# Side-chain swaps in a nanobody against an ABM domain-containing protein

The site on this ABM domain-containing protein posed a mixed chemical problem. Its helices carried charged groups beside nonpolar patches, while neighboring strands and loops presented aromatic rings. A binder had to cover the nonpolar surface without leaving buried polar groups unpaired.

Target sequence: MSGHPARLDVRPPYYLVAFSSSRRPDLDGAAYARTAALMEQLVQRSPGYLGAESAAQGDKGITLSYWRDEASIREWKRNAEHLVAQQLGKEAWYAAYRTRVALVQREYGWEEEAAEAERDRRRE

Starting nanobody sequence: QVQLQESGGGLVQAGGSLRLSCAASGRSISNYAMGWFRQAPGKEREFVATVSSIDGSIVYADFVKGRFTLSRDNAKNMVYLQMNSLKPEDTAVYYCGALKLGLGGSKPGPTLYWGQGTQVTVSS

A model of the two together, with the target as the first chain:
């Protein structure tokens, strides 16, 4: 995909969950990947899930996920707790993380391709 | 920084019962998904049961099939596992776990705290 910031099909207001993390150097990559794949399948079916985007550099990662309401976030968390517990062995994957939940009231965006299309239309 | 201490293990004959207790300190368990796990000699630690921090829903491993009952007492900061109809294959060290889950869409974000374990031995 292009790597452009996520575009959602809904307008504000909606909820944002920001997850910032530092990974452990002894992370069990296979267990992490297996669990992440199962969580992706689950989240795609979760009512109220609007999408996500992430970026990582070194041991740091940021994931933003977008949700219709707080009830959807709570339901997802409940299902994720049981899934992760069933998948866990002895190891943790992160040295630290912080999760912030926010209500998005406004958004603004621009893309070079959209700006070019806008300019072309105005020449008509 | 939740600290967990298991108790209630011991030697019991097949068909017998035991009740395991997990005393938590340092933090309230109401904010964690609490669970029981077990590890038999030469095997990996395996999931037994969890209770969600969100709504108190409980999931059991398939091998439990009604023989074990997880319960939680938030006021006493205690978690229990009532084990009935015990079989020799239930012999293991049983661990209490507290799961704090940070979420970023499909990214798992567990922080796990474990107790020291309590030995359960079921003789034939």
């Amino acid at each position: 995909m292009s790597g452009h910031p996520a575009r959602l099909d809904v307008r504000p207001p909606y909820y944002l969950v920001a997850f910032s993390s530092s990974r452990r150097p002894d992370l069990d990559g296979a267990a992490y990947a297996r669990t992440a794949a199962l969580m992706e399948q689950l989240v795609q079916r979760s009512p109220g899930y609007l999408g996500a985007e992430s970026a990582a550099q070194g041991d740091k990662g940021i994931t933003l996920s977008y949700w219709r309401d707080e009830a959807s976030i709570r339901e997802w968390k409940r299902n994720a707790e049981h899934l992760v517990a069933q998948q866990l062995g002895k190891e943790a994957w992160y040295a630290a993380y912080r999760t912030r939940v926010a209500l998005v009231q406004r958004e603004y965006g621009w893309e070079e391709e959209a700006a070019e299309a806008e300019r072309d239309r105005r020449r008509e | 920084q939740v600290q967990l201490q298991e108790s209630g293990g011991g030697l019991v004959q097949a068909g017998g019962s035991l009740r395991l207790s997990c005393a938590a300190s340092g933090r309230s368990i109401s904010n964690y998904a609490m669970g029981w796990f077990r590890q038999a000699p030469g095997k990996e630690r395996e999931f037994v049961a969890t209770v969600s921090s969100i709504d108190g829903s409980i999931v059991y491993a398939d091998f439990v099939k009604g023989r074990f009952t997880l319960s939680r007492d938030n006021a006493k900061n205690m978690v229990y596992l009532q084990m009935n109809s015990l079989k020799p294959e239930d012999t293991a060290v049983y661990y209490c776990g507290a799961l704090k889950l940070g979420l970023g869409g499909s990214k798992p974000g567990p922080t796990l705290y474990w107790g020291q374990g309590t030995q359960v031995t079921v003789s034939s």

Residues were numbered sequentially along each chain, not by an antibody scheme. All structures and binding outcomes were computational estimates, and none was measured.

In the starting model, the binder's CDR2 loop met target R74, K77, R78, E81 and H82, and its framework rested on target A85 and Q86. CDR3 spanned target helices, strands and loops. Each trial altered the current lead, the best design to that point, at the binder positions given.

## Trial 1: S to D at position 53, G to L at 102, G to Y at 109

These swaps scored far below the starting design and gave no reliable pose. Binder S53 had hydrogen-bonded to target E81, and both glycines had made backbone hydrogen bonds to target Y97. An aspartate might have repelled E81, and large side chains might have crowded the loop, but the effects could not be separated.

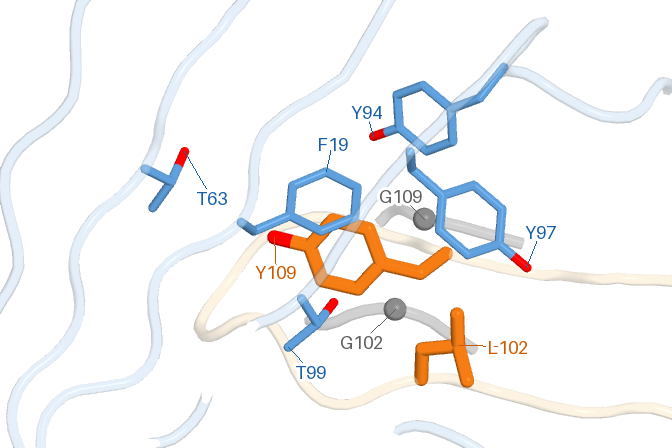
G to L at 102 and G to Y at 109 near target F19, Y94 and Y97, with old side chains gray, new ones orange and target residues blue. Only one of the repeated predictions is pictured each time, with dashes for its possible hydrogen bonds; the text counts only contacts that most of the models share.

## Trial 2: S to T at position 52, G to A at 102, G to P at 109

The calculation strongly disfavored this set, again leaving the pose uncertain. It altered another hydrogen-bond partner of target E81 and the same two glycines. Even these smaller replacements restrict the backbone, so CDR3 may have needed glycine's conformational freedom.

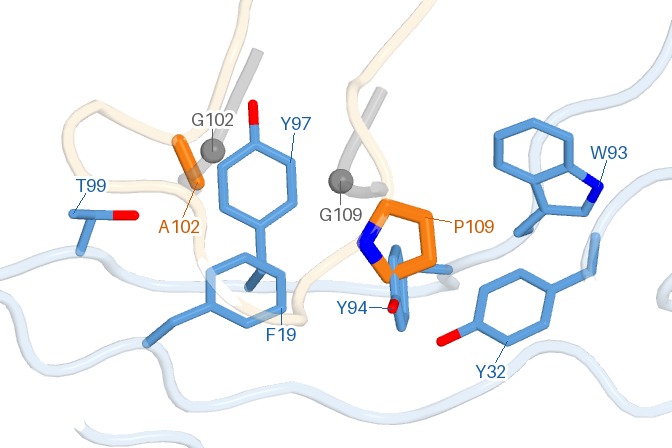
G to A at 102 and G to P at 109, laid onto the earlier design's pose near target F19, Y94 and Y97.

## Trial 3: D to Y at position 55, S to G at 57, G to S at 104

This variant was a poorer predicted binder than the current lead. Binder D55 had formed a salt bridge with target R78, which Y55 only grazed, and G57 kept just the backbone hydrogen bond to target H82. Binder S104 gained packing on target F19, apparently too little to offset the lost polar pairings.

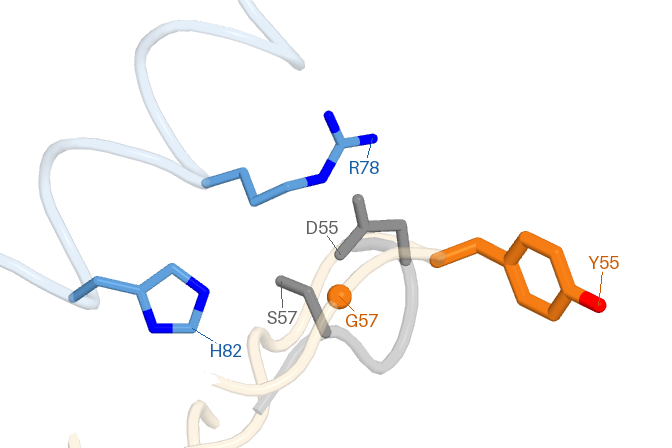
D to Y at 55 and S to G at 57 with target R78 and H82.

## Trial 4: L to I at position 103

The swap scored about level with the current lead and was not kept. Binder L103 had packed on target W76 and K77. Isoleucine retained K77 and traded the W76 contact for a backbone hydrogen bond to target T99, seemingly an even exchange.

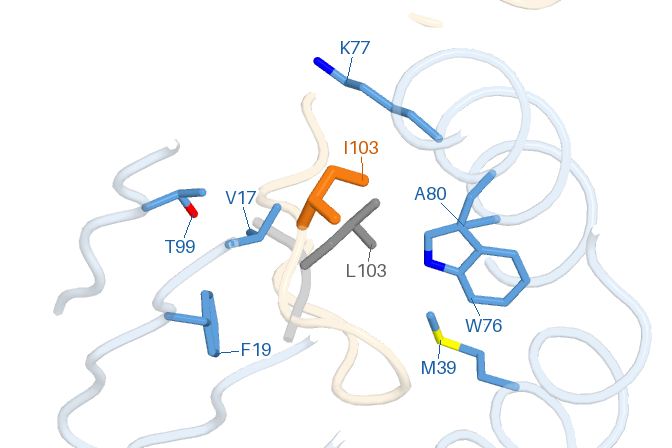
L to I at 103 with target W76, K77 and T99.

## Trial 5: G to W at position 102, G to Y at 104, P to M at 110

Together these were expected to hurt binding. Binder W102 packed and hydrogen-bonded on target Y97, and Y104 reached target V17, W67, I73, W76 and K77. However, M110 lost the proline's contacts with target L88 and Y94, and binder L101 and L103 left target V84 and K77, respectively. The added rings may have displaced existing packing.

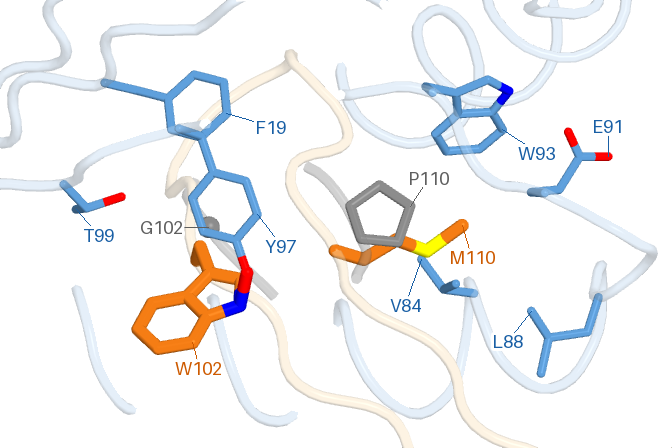
G to W at 102 and P to M at 110 with target V84, W93, Y97 and T99.

## Trial 6: I to Y at position 54, V to Y at 59, S to L at 106

The variant scored far below the current lead, with no dependable pose. Binder I54 had lain against target R74, K77 and R78, V59 against H82, and S106 had hydrogen-bonded to E40. All three swaps added bulk, which suggested crowding without identifying where.

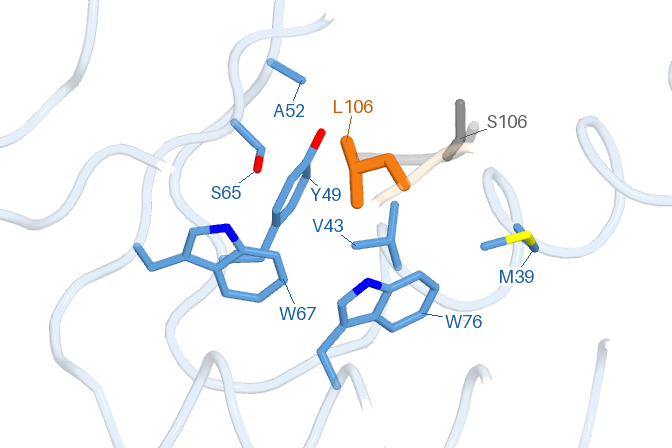
S to L at 106 with target M39, V43, Y49 and W76.

## Trial 7: P to I at position 108

This swap gave a better predicted binder, which became the current lead. Isoleucine kept the proline's packing on target M39 and W93 but gave up Y32, T35, A36 and a backbone hydrogen bond to Y94. Nearby, binder G105 gained a backbone hydrogen bond to target S65 and L103 reached target A80, while G102 lost its bond to target Y97. Since position 108 itself touched less, the benefit may have come from CDR3 resettling without the proline ring.

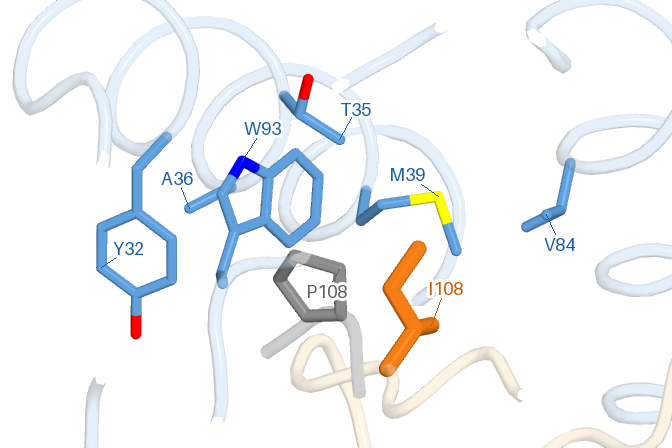
P to I at 108 with target Y32, A36, M39 and W93.

## Trial 8: L to I at position 103

On the new background, the calculation was again indifferent to this swap, and leucine stayed. Isoleucine held target K77 and the backbone bond to T99 but lost W76 and A80, while binder G102 regained its bond to target Y97. Either aliphatic shape appeared acceptable.

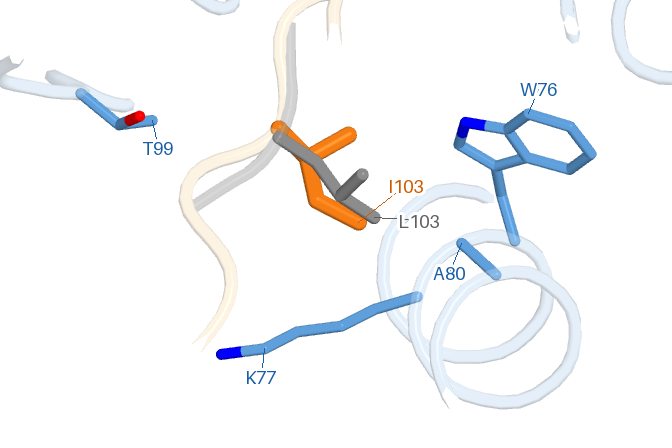
L to I at 103 with target W76, K77, A80 and T99.

## Trial 9: S to A at position 106

Predicted binding was essentially unchanged, so the current lead stood. Binder A106 packed on target M39 and E40 as serine had, without the hydrogen bond to E40. That bond evidently contributed little, perhaps because water could satisfy the carboxylate equally well.

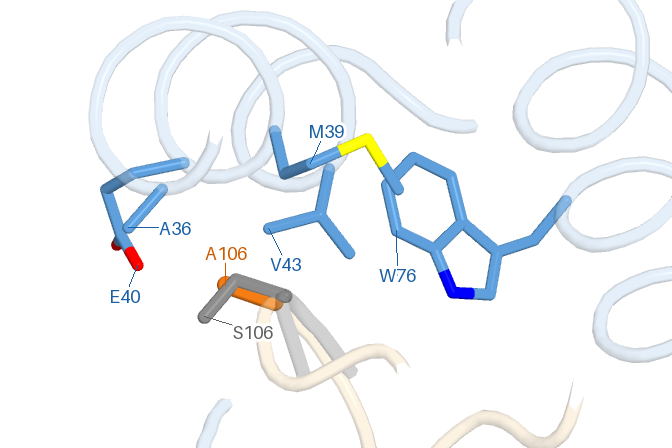
S to A at 106 with target M39, E40 and V43.

## Trial 10: N to D at position 31, S to A at 106, P to F at 110

The calculation favored this combination, and all three swaps were carried forward. Binder P110 had only brushed target V84 and Y97, whereas the larger F110 packed on V84, E91 and A92. Position 31 had no persistent target contact in either form, and A106 had been neutral alone. The phenyl ring was therefore the likeliest contributor, though it was not tested separately.

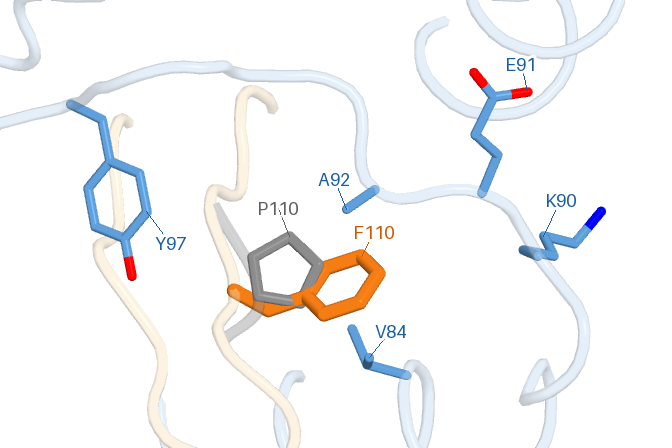
P to F at 110 with target V84, E91 and A92.

## Trial 11: I to V at position 54, L to I at 103, L to I at 112

These swaps scored above the current lead and were adopted. Binder V54 and I103 kept their predecessors' contacts, while I112 reached target L88, which leucine had not steadily touched in that lead. Binder K100 gained a backbone hydrogen bond to target Y97, and L101 lost target V84. Such modest shifts did not clearly explain the gain.

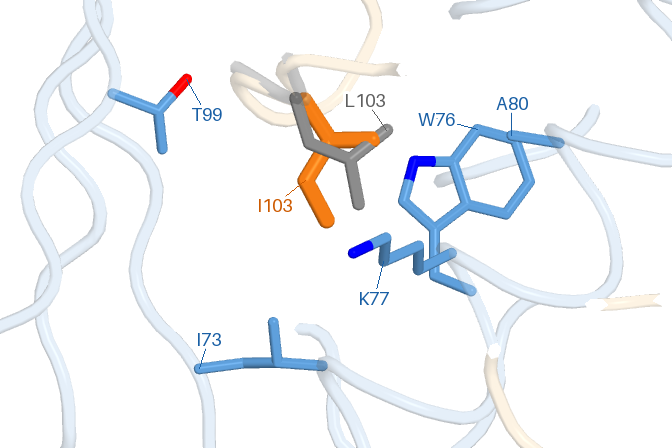
L to I at 103 with target I73, W76, K77 and T99.

## Trial 12: T to L at position 50, K to E at 100, T to H at 111

This set was expected to help binding and became the current lead. Binder T50 had hydrogen-bonded to target H82 and touched A85, whereas leucine packed across E81, H82 and A85. Binder L101 recovered target V84 and I103 reached target I73, although S57 lost its backbone bond to H82. Positions 100 and 111 kept their contacts, making fuller nonpolar coverage of the helix a plausible but unproven cause.

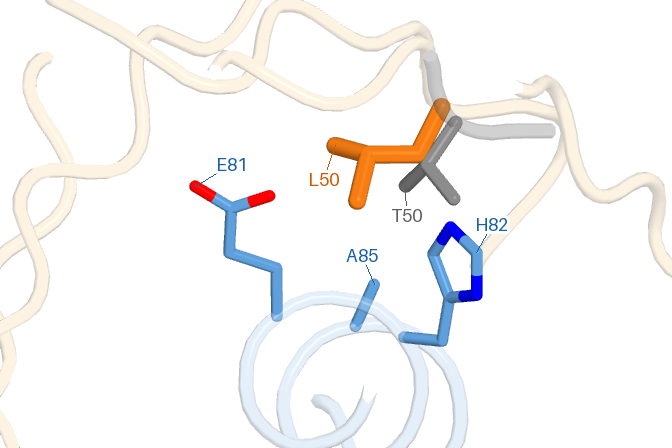
T to L at 50 with target E81, H82 and A85.

## Trial 13: L to I at position 50, S to F at 53, L to N at 99

The result was a much poorer predicted binder. Binder I50 retained only target A85, F53 kept the backbone bond to E81 but lost the side-chain one, and N99 gave up leucine's packing on E81 and barely reached V84. All three swaps withdrew contact from target E81, suggesting that it needed both polar partners and nonpolar cover.

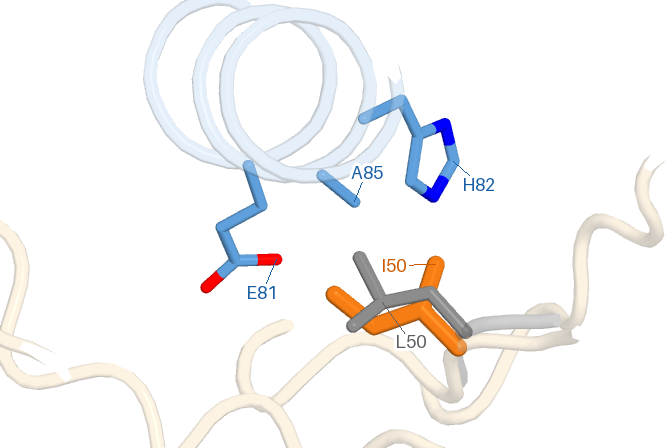
L to I at 50 with target E81, H82 and A85.

## Trial 14: G to Y at position 105, A to P at 106, G to L at 109

These changes were strongly disfavored by the calculation. Binder Y105 packed on target T63 but lost glycine's backbone bonds to S65 and W76. Binder P106 shifted from target M39 toward V43, L109 packed on target F19 and Y94, and I103 lost its bond to target T99. The new packing apparently did not repay the disrupted backbone bonding.

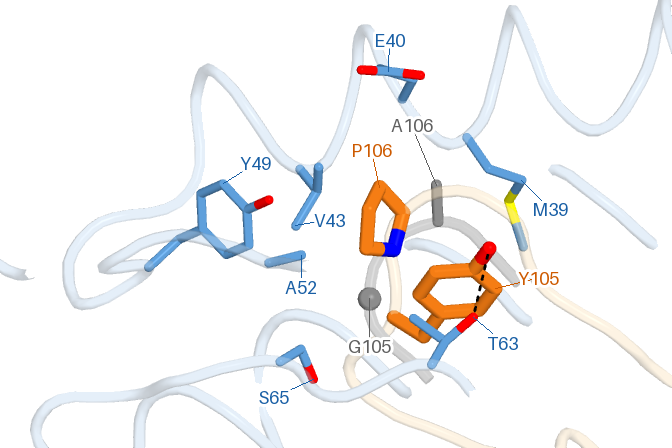
G to Y at 105 and A to P at 106 with target M39, E40, T63 and S65.

## Trial 15: L to T at position 50, K to G at 107, I to P at 108

This variant fell far below the current lead in the calculation. Binder T50 regained its bond to target H82 at the cost of packing, and G107 lost lysine's contacts with target F19 and T63. Proline returned to target Y32, A36, W93 and Y94, leaving W76 and A80, which isoleucine had come to occupy. The binder's backbone bonds to target S65 and T99 also disappeared, consistent with proline holding a less suitable loop shape.

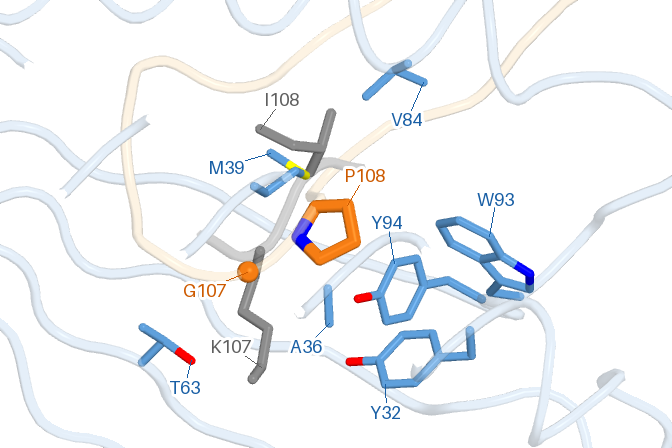
K to G at 107 and I to P at 108 with target Y32, M39, T63 and W93.

## Trial 16: V to I at position 54, I to G at 103, I to P at 108

These swaps were expected to hurt binding greatly. Binder I54 kept its packing but lacked valine's backbone bond to target R74, and G103 lost packing on target I73, W76 and K77. With proline restored, binder G105 again lost its bond to target S65, and also that to W76. The missing side chain and the stiffer loop could both have contributed.

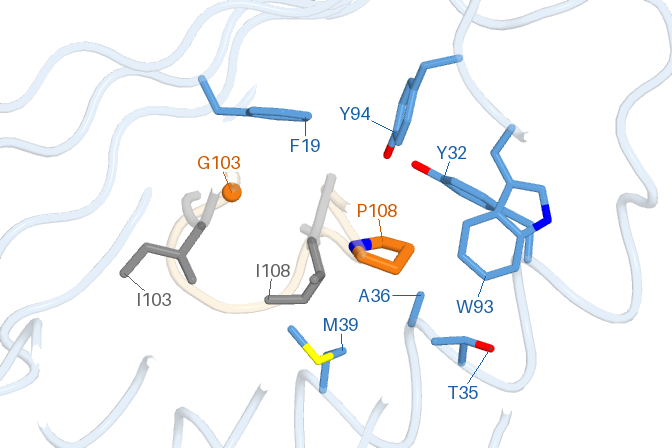
I to G at 103 and I to P at 108 with target F19, Y32, W93 and Y94.

## Trial 17: A to N at position 33, S to Q at 57, A to I at 106

The design scored far below the current lead and could not be placed confidently. Binder A33 had touched target E81, S57 had hydrogen-bonded to H82, and A106 had rested on M39 and E40. Each replacement was larger, so one or more may have exceeded the available room.

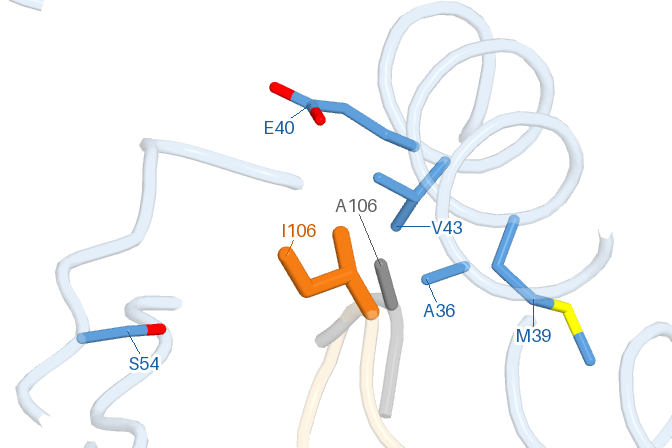
A to I at 106 with target M39, E40 and V43.

## Trial 18: L to A at position 101, G to A at 105, K to T at 107

The calculation disfavored this set. Binder A101 lost leucine's packing on target A80, E81 and V84, and T107 kept target F19 but not T63. Binder A105 touched target V43 and Y49 and stayed bonded to W76, but not to S65. The shorter side chains at 101 and 107 probably surrendered more than the added methyl supplied.

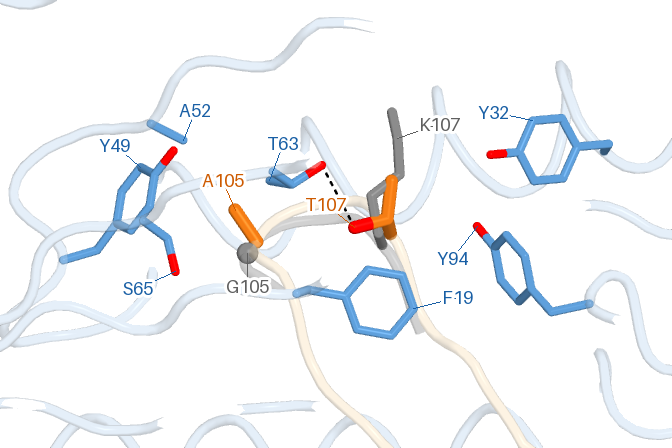
G to A at 105 and K to T at 107 with target F19, Y49, T63 and S65.

## The final design and what the site favored

The best design came from trial 12 and combined the swaps of trials 7, 10, 11 and 12. It was a far better predicted binder than the start, with a confidently modelled interface.

Final nanobody sequence: QVQLQESGGGLVQAGGSLRLSCAASGRSISDYAMGWFRQAPGKEREFVALVSSVDGSIVYADFVKGRFTLSRDNAKNMVYLQMNSLKPEDTAVYYCGALELGIGGAKIGFHIYWGQGTQVTVSS

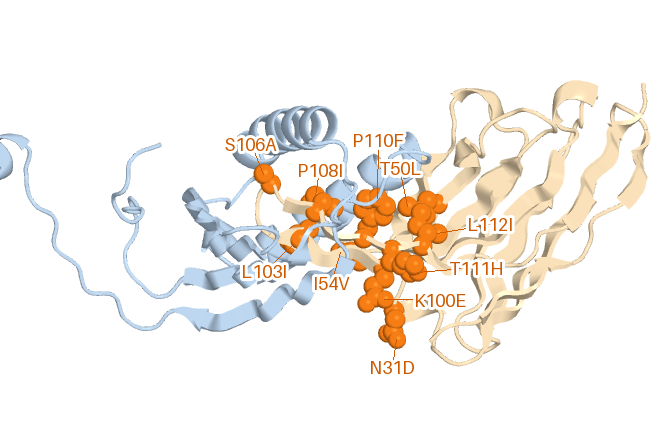
The final complex, with the target pale blue, the binder pale orange and side chains differing from the start as orange spheres.

The predictions favored small polar binder residues along the charged helix: S52 and S53 for target E81, D55 for R78 and S57 for H82. Around these, they favored leucines at binder positions 50, 99 and 101 covering the target from A80 to A85, with framework F37, F47 and W114 on target A85, Q86 and L88.

Within CDR3, they favored leucine or isoleucine at 103 against target K77, serine or alanine at 106 beside E40, lysine's long chain at 107 across F19 and T63, and phenylalanine at 110 on V84 and A92. Isoleucine over proline at 108 was the only gain traced to a single swap.

Because the setbacks all involved several swaps, their lessons were less certain. The predictions argued against replacing binder glycines 102, 104, 105 and 109, enlarging the small contact residues, shortening the nonpolar anchors, or trading the loop's backbone bonds to target S65 and T99 for extra bulk.